Mutating a nanobody against TdcF

The target is the TdcF protein from Oscillibacter: MKSAWSTPSAPRPSSWIAQVSKSDALGAAWVSGLISQEAGGEVITGTSVAEQTRLILENLKNIVEDMGLTMEHIIKTNIFMRDLKDFNEMDAVYRRYFNSENPPARQCVEAGVWGGLDVEISAVVVLR

The starting binder is a nanobody, numbered sequentially rather than by an antibody scheme: QVQLVESGGGLVQAGDSLRLSCAASGRTFSIYQMAWFRQAPGKEREFVAAITIAFGFLYYADSVRGRFTISKDNAKNTVNLRMNSLKSEDTAIYYCAAGTGDPTDPPGIEENYDYWGQGTQVTVSS

The two are predicted to dock like this:
């Protein structure tokens, strides 16, 4: 069974995109890409890569915790950066949210991000 | 070809609220975001707010954050600007703009918008 799920504690996308899409059969959930955005929907521009990453990962944390899970249930992160020269700045913040002994799988590539932002992150979460 | 028509301008007193609307017609499927800009007498045109059509991402200039709300009505291809707690400094011609170019461009740069409405006057008396 596939189902959409969302929380007001993090930005919710428009009606054609789920904040989270869950699969009972796979025991996993897919979190849509997060950008530098407040829970009420405003995009926060003019901030550093570090601050964008912090806001994104706080939103992700709020999503996961509202699902009754923790950041330890994240098995994959997908990271899209406008400029990989900023990788170390993003990574320094990223490491505060994950355990080095059992980290999620990760991809990080260069890509355009909406509105001239620098970072977008999506995730996969196990439901148990 | 996209046409934009603003409505809802007028004369109000400081502290009042006002709602602007912008109706888009023509090849509207090519629009990825819409914005409001304003130009006060003797000043450069400045960014007010923007919204992405597909995703509903919201952008605000610092001077209006917390007072103005941009929203969209998908069924009518309209974008609205609700202006609360109006100040005399908000007096300007308000223009609706539509972007069809590169969605990675910053929303606050007027050169990133391809289509413009005629403008609607908002006057806030003290």
């Amino acid at each position: 069974m596939k189902s959409a799920w969302s929380t007001p504690s993090a930005p919710r996308p428009s009606s054609w995109i789920a904040q989270v899409s869950k699969s009972d059969a796979l025991g996993a959930a897919w979190v849509s890409g997060l950008i530098s955005q407040e829970a009420g929907g405003e995009v926060i521009t003019g901030t550093s890569v570090a601050e964008q990453t912090r806001l994104i990962l706080e939103n992700l944390k709020n999503i996961v915790e509202d699902m009754g899970l923790t950041m330890e249930h994240i098995i994959k992160t997908n990271i899209f950066m406008r400029d990989l020269k900023d990788f170390n700045e993003m990574d320094a913040v990223y490491r505060r949210y994950f355990n080095s002994e059992n980290p999620p799988a990760r991809q990080c590539v260069e890509a355009g991000v909406w509105g001239g932002l620098d970072v977008e992150i999506s995730a996969v979460v196990v439901l148990r | 070809q996209v046409q934009l028509v603003e409505s809802g301008g007028g004369l109000v007193q400081a502290g009042d609220s006002l709602r602007l609307s912008c109706a888009a017609s023509g090849r509207t499927f090519s629009i990825y975001q819409m914005a409001w800009f304003r130009q006060a007498p003797g000043k450069e045109r400045e960014f007010v707010a923007a919204i992405t059509i597909a995703f509903g991402f919201l952008y605000y200039a610092d001077s209006v954050r917390g007072r103005f709300t941009i929203s969209k009505d998908n069924a009518k291809n309209t974008v609205n600007l609700r202006m609360n707690s109006l100040k005399s400094e908000d007096t300007a011609i308000y223009y609706c703009a539509a972007g069809t170019g590169d969605p990675t461009d910053p929303p606050g740069i007027e050169e990133n918008y391809d289509y413009w409405g005629q403008g609607t006057q908002v006057t806030v008396s003290s």

Every structure and binding outcome here is a computer prediction, not a measurement.

Problem: Are the binder's CDR2 mutations Leu58 to Ile and Tyr59 to Glu, made together, bad news for predicted binding?

Solution: Yes, predicted binding suffers badly, and we keep the starting design. There, Leu58 rests against target Gly41 and shares a backbone hydrogen bond with target Val43, while Tyr59 lies against target Val43 and Thr45. The mutant cannot be placed on the target with confidence. Trading an aromatic ring for a charge may spoil the packing, but either mutation could be responsible.

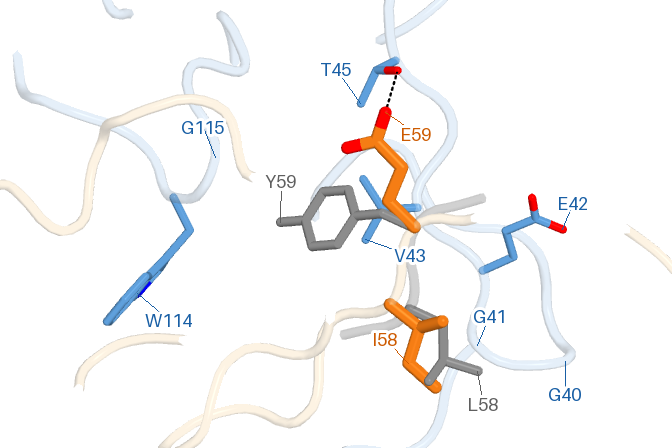
Leu58 to Ile and Tyr59 to Glu, with old side chains in gray, new ones in orange, and target residues including Gly41, Val43 and Thr45 in blue. Dashes in these pictures mark polar contacts in a single prediction; the description keeps to bonds found in a majority of the models.

Problem: After Phe57 to Leu in CDR2, is the binder expected to hold the target more or less tightly?

Solution: Less tightly, the prediction says, so Phe57 stays. Its ring touches target Ile35, Gln37, Val43 and Trp114, whereas leucine here reaches only Ile35 and Val43. Both side chains are hydrophobic, which suggests that this patch prefers the flat shape of an aromatic ring.

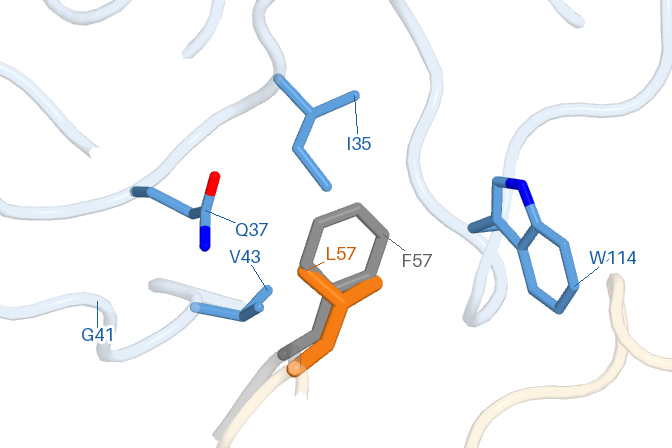
Phe57 to Leu beside target Ile35, Gln37, Val43 and Trp114.

Problem: Can you tell me whether Tyr32 to Phe, in the binder's CDR1, improves or spoils modelled binding?

Solution: It improves modelled binding, and this mutant becomes the best design so far. The mutation removes a hydroxyl group and keeps the ring. Neither residue makes lasting contact with the target, so the contacts do not explain the gain.

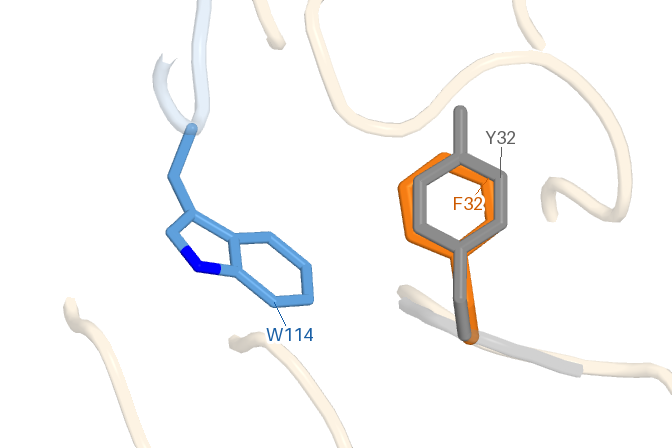
Tyr32 to Phe, shown with target Trp114.

Problem: Frankly, is Thr104 to Asp in the binder's CDR3 bad news?

Solution: Yes, predicted binding falls sharply, and Thr104 stays. Threonine nestles against target Gly112 and Val113 and makes a backbone hydrogen bond with target Gly116. Aspartate keeps that bond and gains a salt bridge to target Arg82, but gives up the packing. The charge pair apparently cannot replace the fit of threonine's small, branched side chain.

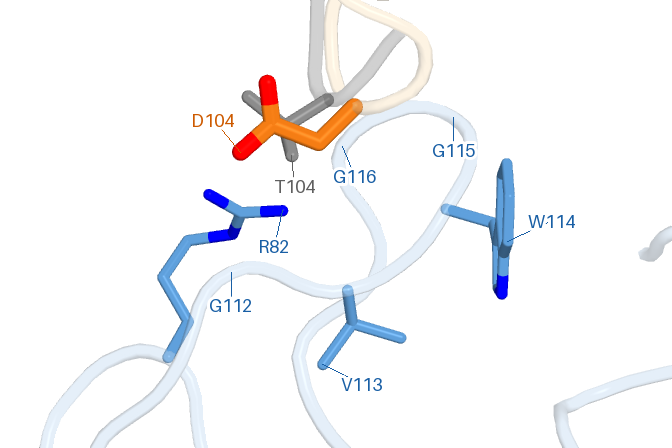
Thr104 to Asp among target Arg82, Gly112, Val113 and Gly116.

Problem: After Asp105 to Arg in CDR3, should the binder grip more or less firmly?

Solution: Apparently neither: computed binding is about the same, and we leave the mutation behind. Both residues only graze target Gly115 and Gly116, although binder Pro106 now settles against Gly116. Since reversing the charge matters so little, this side chain probably lies at the fringe of the interface.

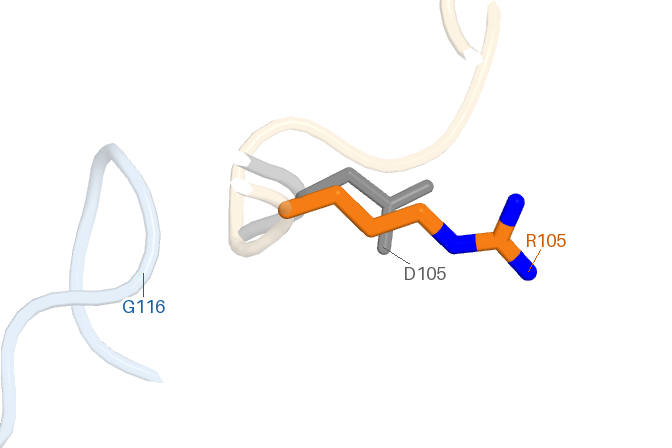
Asp105 to Arg near target Gly116.

Problem: Would you expect the binder mutations Phe57 to Leu and Thr104 to Ser, together, to improve or spoil binding?

Solution: They spoil predicted binding severely, and neither is kept. Leu57 touches target Ile35, Val43 and, this time, Trp114, but loses Gln37. Ser104 keeps the backbone bond to target Gly116 but, lacking threonine's methyl group, no longer lies against Gly112 and Val113. Leu57 alone causes a milder setback, so the serine plausibly adds to the damage.

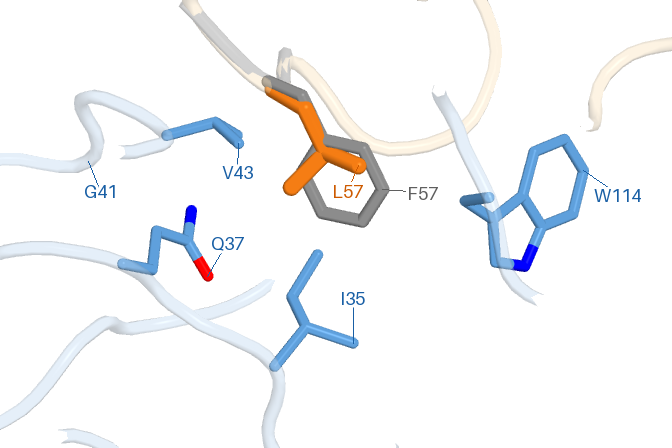
Phe57 to Leu with target Ile35, Gln37, Val43 and Trp114.

Problem: Is it bad news for the binder to combine the reversal Phe32 to Tyr with Ala54 to Ser in CDR2?

Solution: No, the news is neutral: predicted binding hardly moves, so Phe32 and Ala54 remain. Position 32 has no stable target contact either way. The backbone of Ala54 hydrogen bonds to target Ser14, whereas Ser54 merely brushes target Ser15, and binder Phe57 loses touch with target Gln37. Serine might offset the loss of Phe32, but the contacts do not show how.

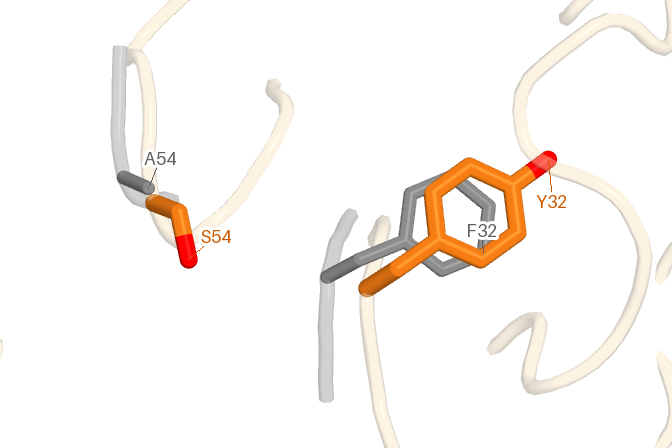
Ala54 to Ser and Phe32 to Tyr, with no target residue near enough to draw.

Problem: After Asp105 to Tyr and Pro107 to Leu in CDR3, is the binder's modelled hold stronger or weaker?

Solution: Far weaker in the model, and both are dropped. Tyr105 skims target Gly115 and Gly116, just as aspartate does. Pro107 sits against Gly115, which leucine scarcely reaches, and binder Tyr59 loses its packing with target Val43. Proline's rigid ring may help shape the loop, though this pair cannot isolate its role.

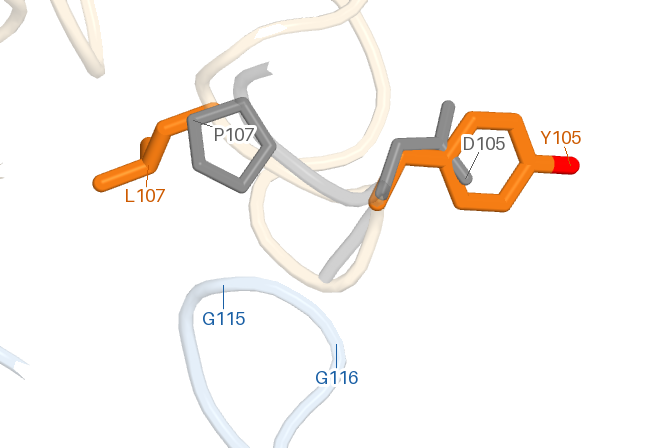
Asp105 to Tyr and Pro107 to Leu beside target Gly115 and Gly116.

Problem: Could you say whether Thr104 to Asn with Asp105 to Ser helps or harms the binder?

Solution: The pair does great harm to predicted binding and is set aside. Asn104 keeps the backbone bond to target Gly116 and the contact with Gly112, but loses Val113. Ser105 stays in glancing contact with target Gly115 and Gly116. The earlier single mutants point toward the loss of threonine as the cause, although that is an inference.

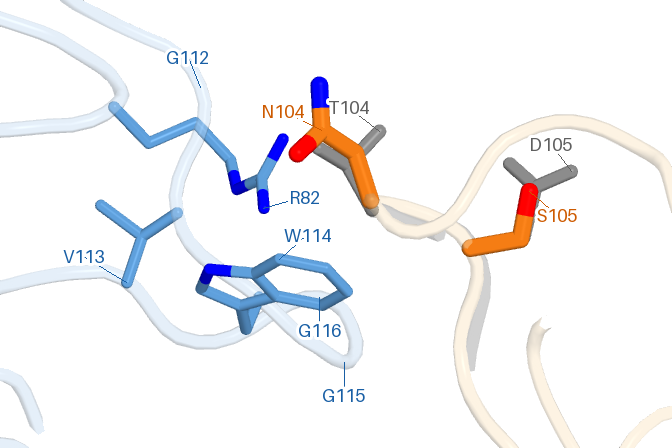
Thr104 to Asn and Asp105 to Ser with target Gly112, Val113, Gly115 and Gly116.

Problem: Does Leu58 to Glu, in the binder's CDR2, spell trouble?

Solution: Yes, computed binding suffers, so Leu58 stays. Leucine leans on target Gly41, and its backbone hydrogen bonds to the backbones of target Gly41 and Val43. Glutamate keeps only the bond to Val43. Its negative charge may be unwelcome near target Glu42. Notice that changing a side chain can cost a backbone bond.

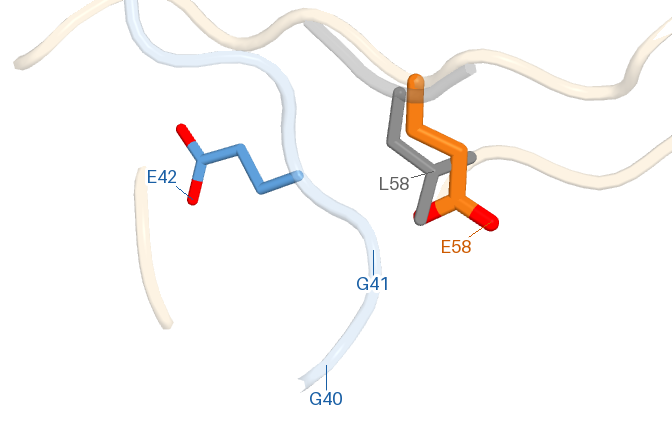
Leu58 to Glu alongside target Gly40, Gly41 and Glu42.

Problem: After Gly56 to Asn in CDR2, do we expect the binder to attach more or less tightly?

Solution: More tightly, by prediction, making this mutant the best design so far. Glycine has no side chain and only brushes target Gly41. Asparagine's amide hydrogen bonds to the backbone of target Arg12 and Pro13, while its own backbone bonds to target Gln37. Elsewhere, binder Thr104 gains a backbone hydrogen bond to target Arg82, and binder Pro107 loses its packing against target Gly115. The new polar links probably account for the gain.

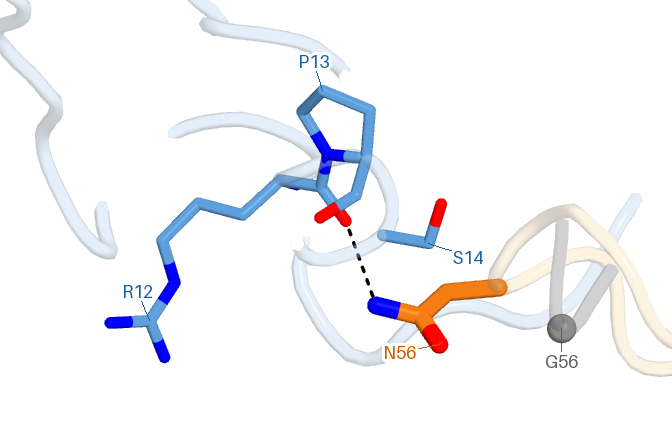
Gly56 to Asn next to target Arg12, Pro13 and Ser14.

Problem: Can you tell me whether Pro103 to Gly, in the binder's CDR3, improves or spoils predicted binding?

Solution: It seems to do neither in the prediction, and Pro103 is retained. Proline lies against target Trp114 and shares a backbone hydrogen bond with target Gly115. Glycine keeps the bond without the packing, suggesting that the proline ring contributes little here.

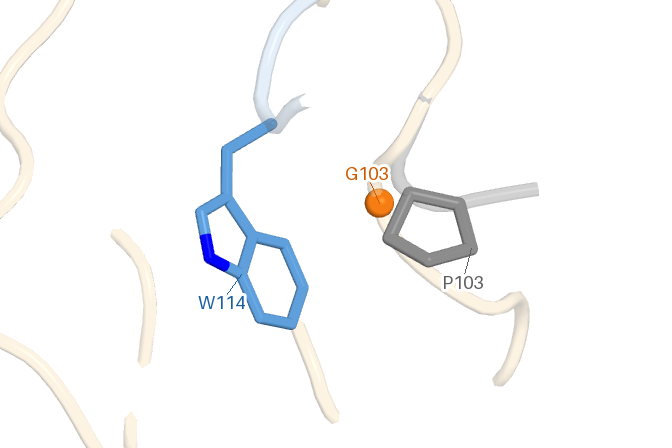
Pro103 to Gly beside target Trp114.

Problem: Honestly, are Thr52 to Ser in CDR2 and Asp105 to Leu in CDR3 bad news for the binder?

Solution: No, good news: predicted binding rises, and both join the best design so far. Neither residue at position 52 holds a steady target contact, and Leu105, like aspartate, only grazes target Gly115 and Gly116. The contacts leave the gain unexplained, and neither mutation can take the credit alone.

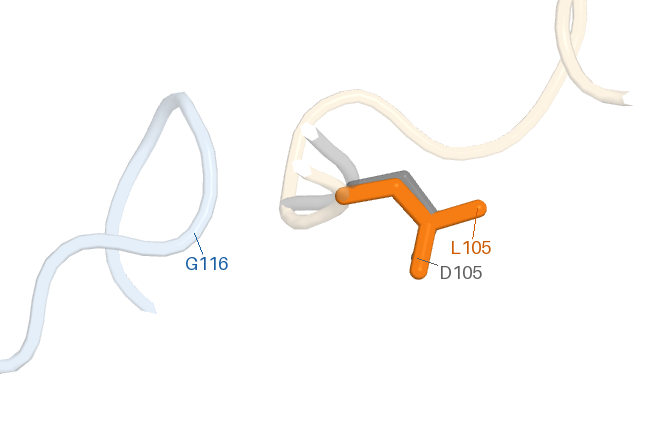
Asp105 to Leu near target Gly116.

Problem: After Phe57 to His, is the binder's computed grip tighter or looser?

Solution: Apparently neither, as computed binding looks unchanged, and we keep Phe57. Histidine loses target Gln37 but still meets Ile35, Val43 and Trp114. It is more polar than leucine yet is tolerated where leucine is not, supporting the idea that a flat ring is what counts.

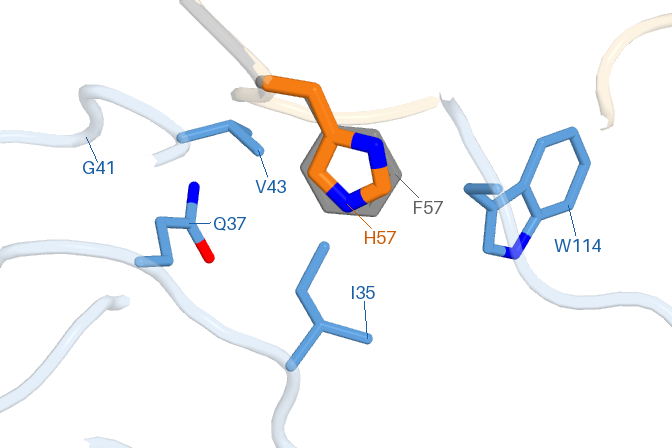
Phe57 to His among target Ile35, Gln37, Val43 and Trp114.

Problem: Would you say that Ala54 to Ile, in the binder's CDR2, improves or spoils modelled binding?

Solution: Neither, it seems: modelled binding is about level, and Ala54 stays. Both residues hydrogen bond to target Ser14 through their backbone. The larger side chain finds no new contact, which may be why it adds nothing.

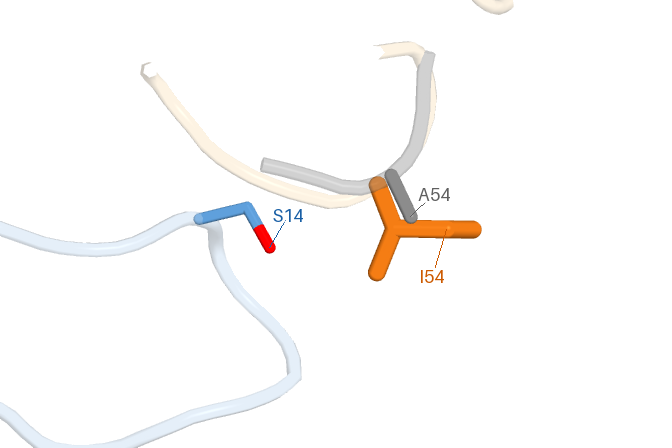
Ala54 to Ile next to target Ser14.

Problem: Is the pairing of Asn56 to Trp with Pro103 to His bad news for the binder?

Solution: Yes, predicted binding weakens, and neither is carried forward. Trp56 keeps the backbone bond to target Gln37 and rests against target Ser14, but loses asparagine's hydrogen bond to the backbone of target Arg12. His103 preserves proline's contacts with target Trp114 and Gly115. The lost bond is a plausible cause, though neither mutation is tested alone.

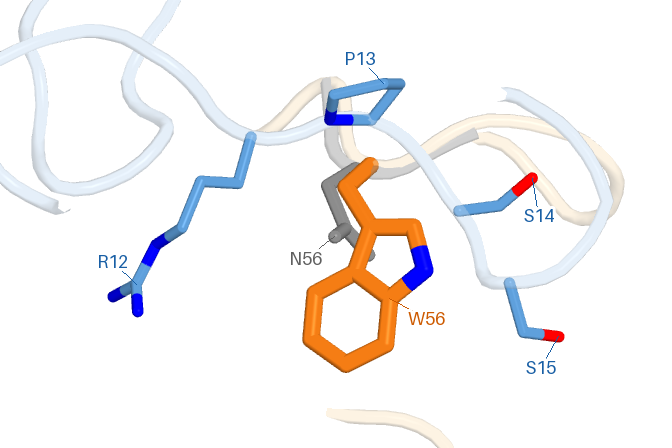
Asn56 to Trp with target Arg12, Pro13, Ser14 and Ser15.

Problem: After Thr104 to Trp, should the binder hold the target more or less firmly?

Solution: Much less firmly, the prediction says, so Thr104 stays. Tryptophan retains the backbone bonds to target Arg82 and Gly116 and still touches Gly112 and Val113, so the contacts alone do not explain the drop. Perhaps its bulk strains a site that suits threonine's size and shape.

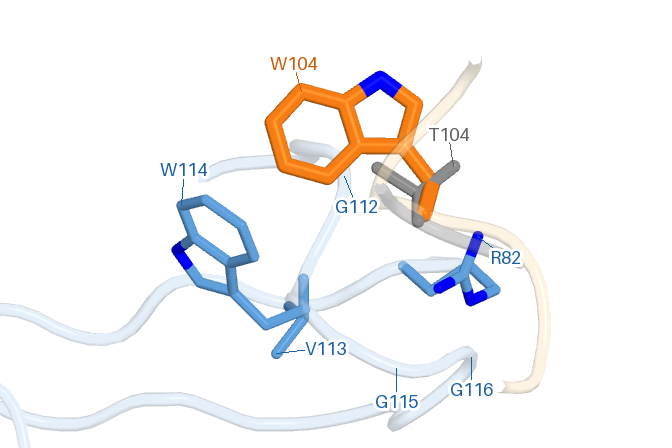
Thr104 to Trp among target Arg82, Gly112, Val113 and Gly116.

The best design overall carries Tyr32 to Phe, Thr52 to Ser, Gly56 to Asn and Asp105 to Leu. Its predicted binding is far better than that of the starting design, and its interface is modelled with confidence.

Its sequence is: QVQLVESGGGLVQAGDSLRLSCAASGRTFSIFQMAWFRQAPGKEREFVAAISIAFNFLYYADSVRGRFTISKDNAKNTVNLRMNSLKSEDTAIYYCAAGTGDPTLPPGIEENYDYWGQGTQVTVSS

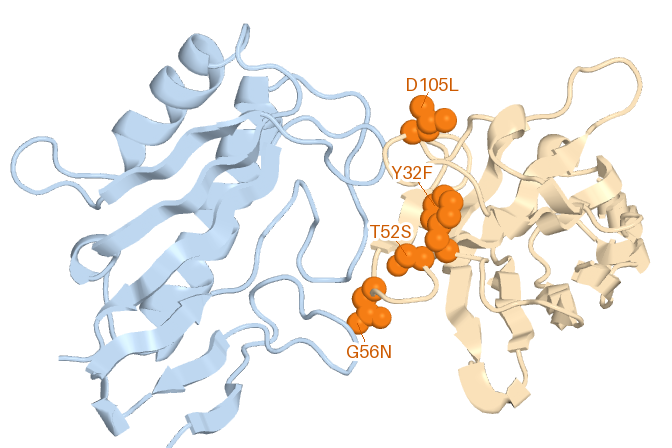
The whole final complex, with the target in pale blue, the binder in pale orange and the mutated side chains as orange spheres.

What does this target want from a binder? The predictions favor close packing and backbone hydrogen bonds along its loops. In the binder's CDR2, they favor asparagine at 56 to reach the backbone of target Arg12, an aromatic ring at 57 against target Ile35, Val43 and Trp114, and leucine at 58, whose backbone pairs with target Gly41 and Val43. Around these, binder Phe55 meets target Ile17 and Trp114, and binder Tyr59 meets target Val43, Thr45 and Gly115. Framework Tyr60 and Arg65 touch target Glu42, the arginine forming a salt bridge. None of these surrounding residues is tested on its own.

In CDR3, the predictions strongly favor threonine at 104, fitted against target Gly112 and Val113. They also favor Phe32 in CDR1 and the pair of Ser52 and Leu105, for reasons the contacts do not reveal, and they allow some latitude at binder positions 54, 103 and 105. They disfavor leucine at 57, glutamate at 58, the pairs Ile58 with Glu59, Tyr105 with Leu107 and Trp56 with His103, and every mutant tried that replaces Thr104, even the one that gains a salt bridge.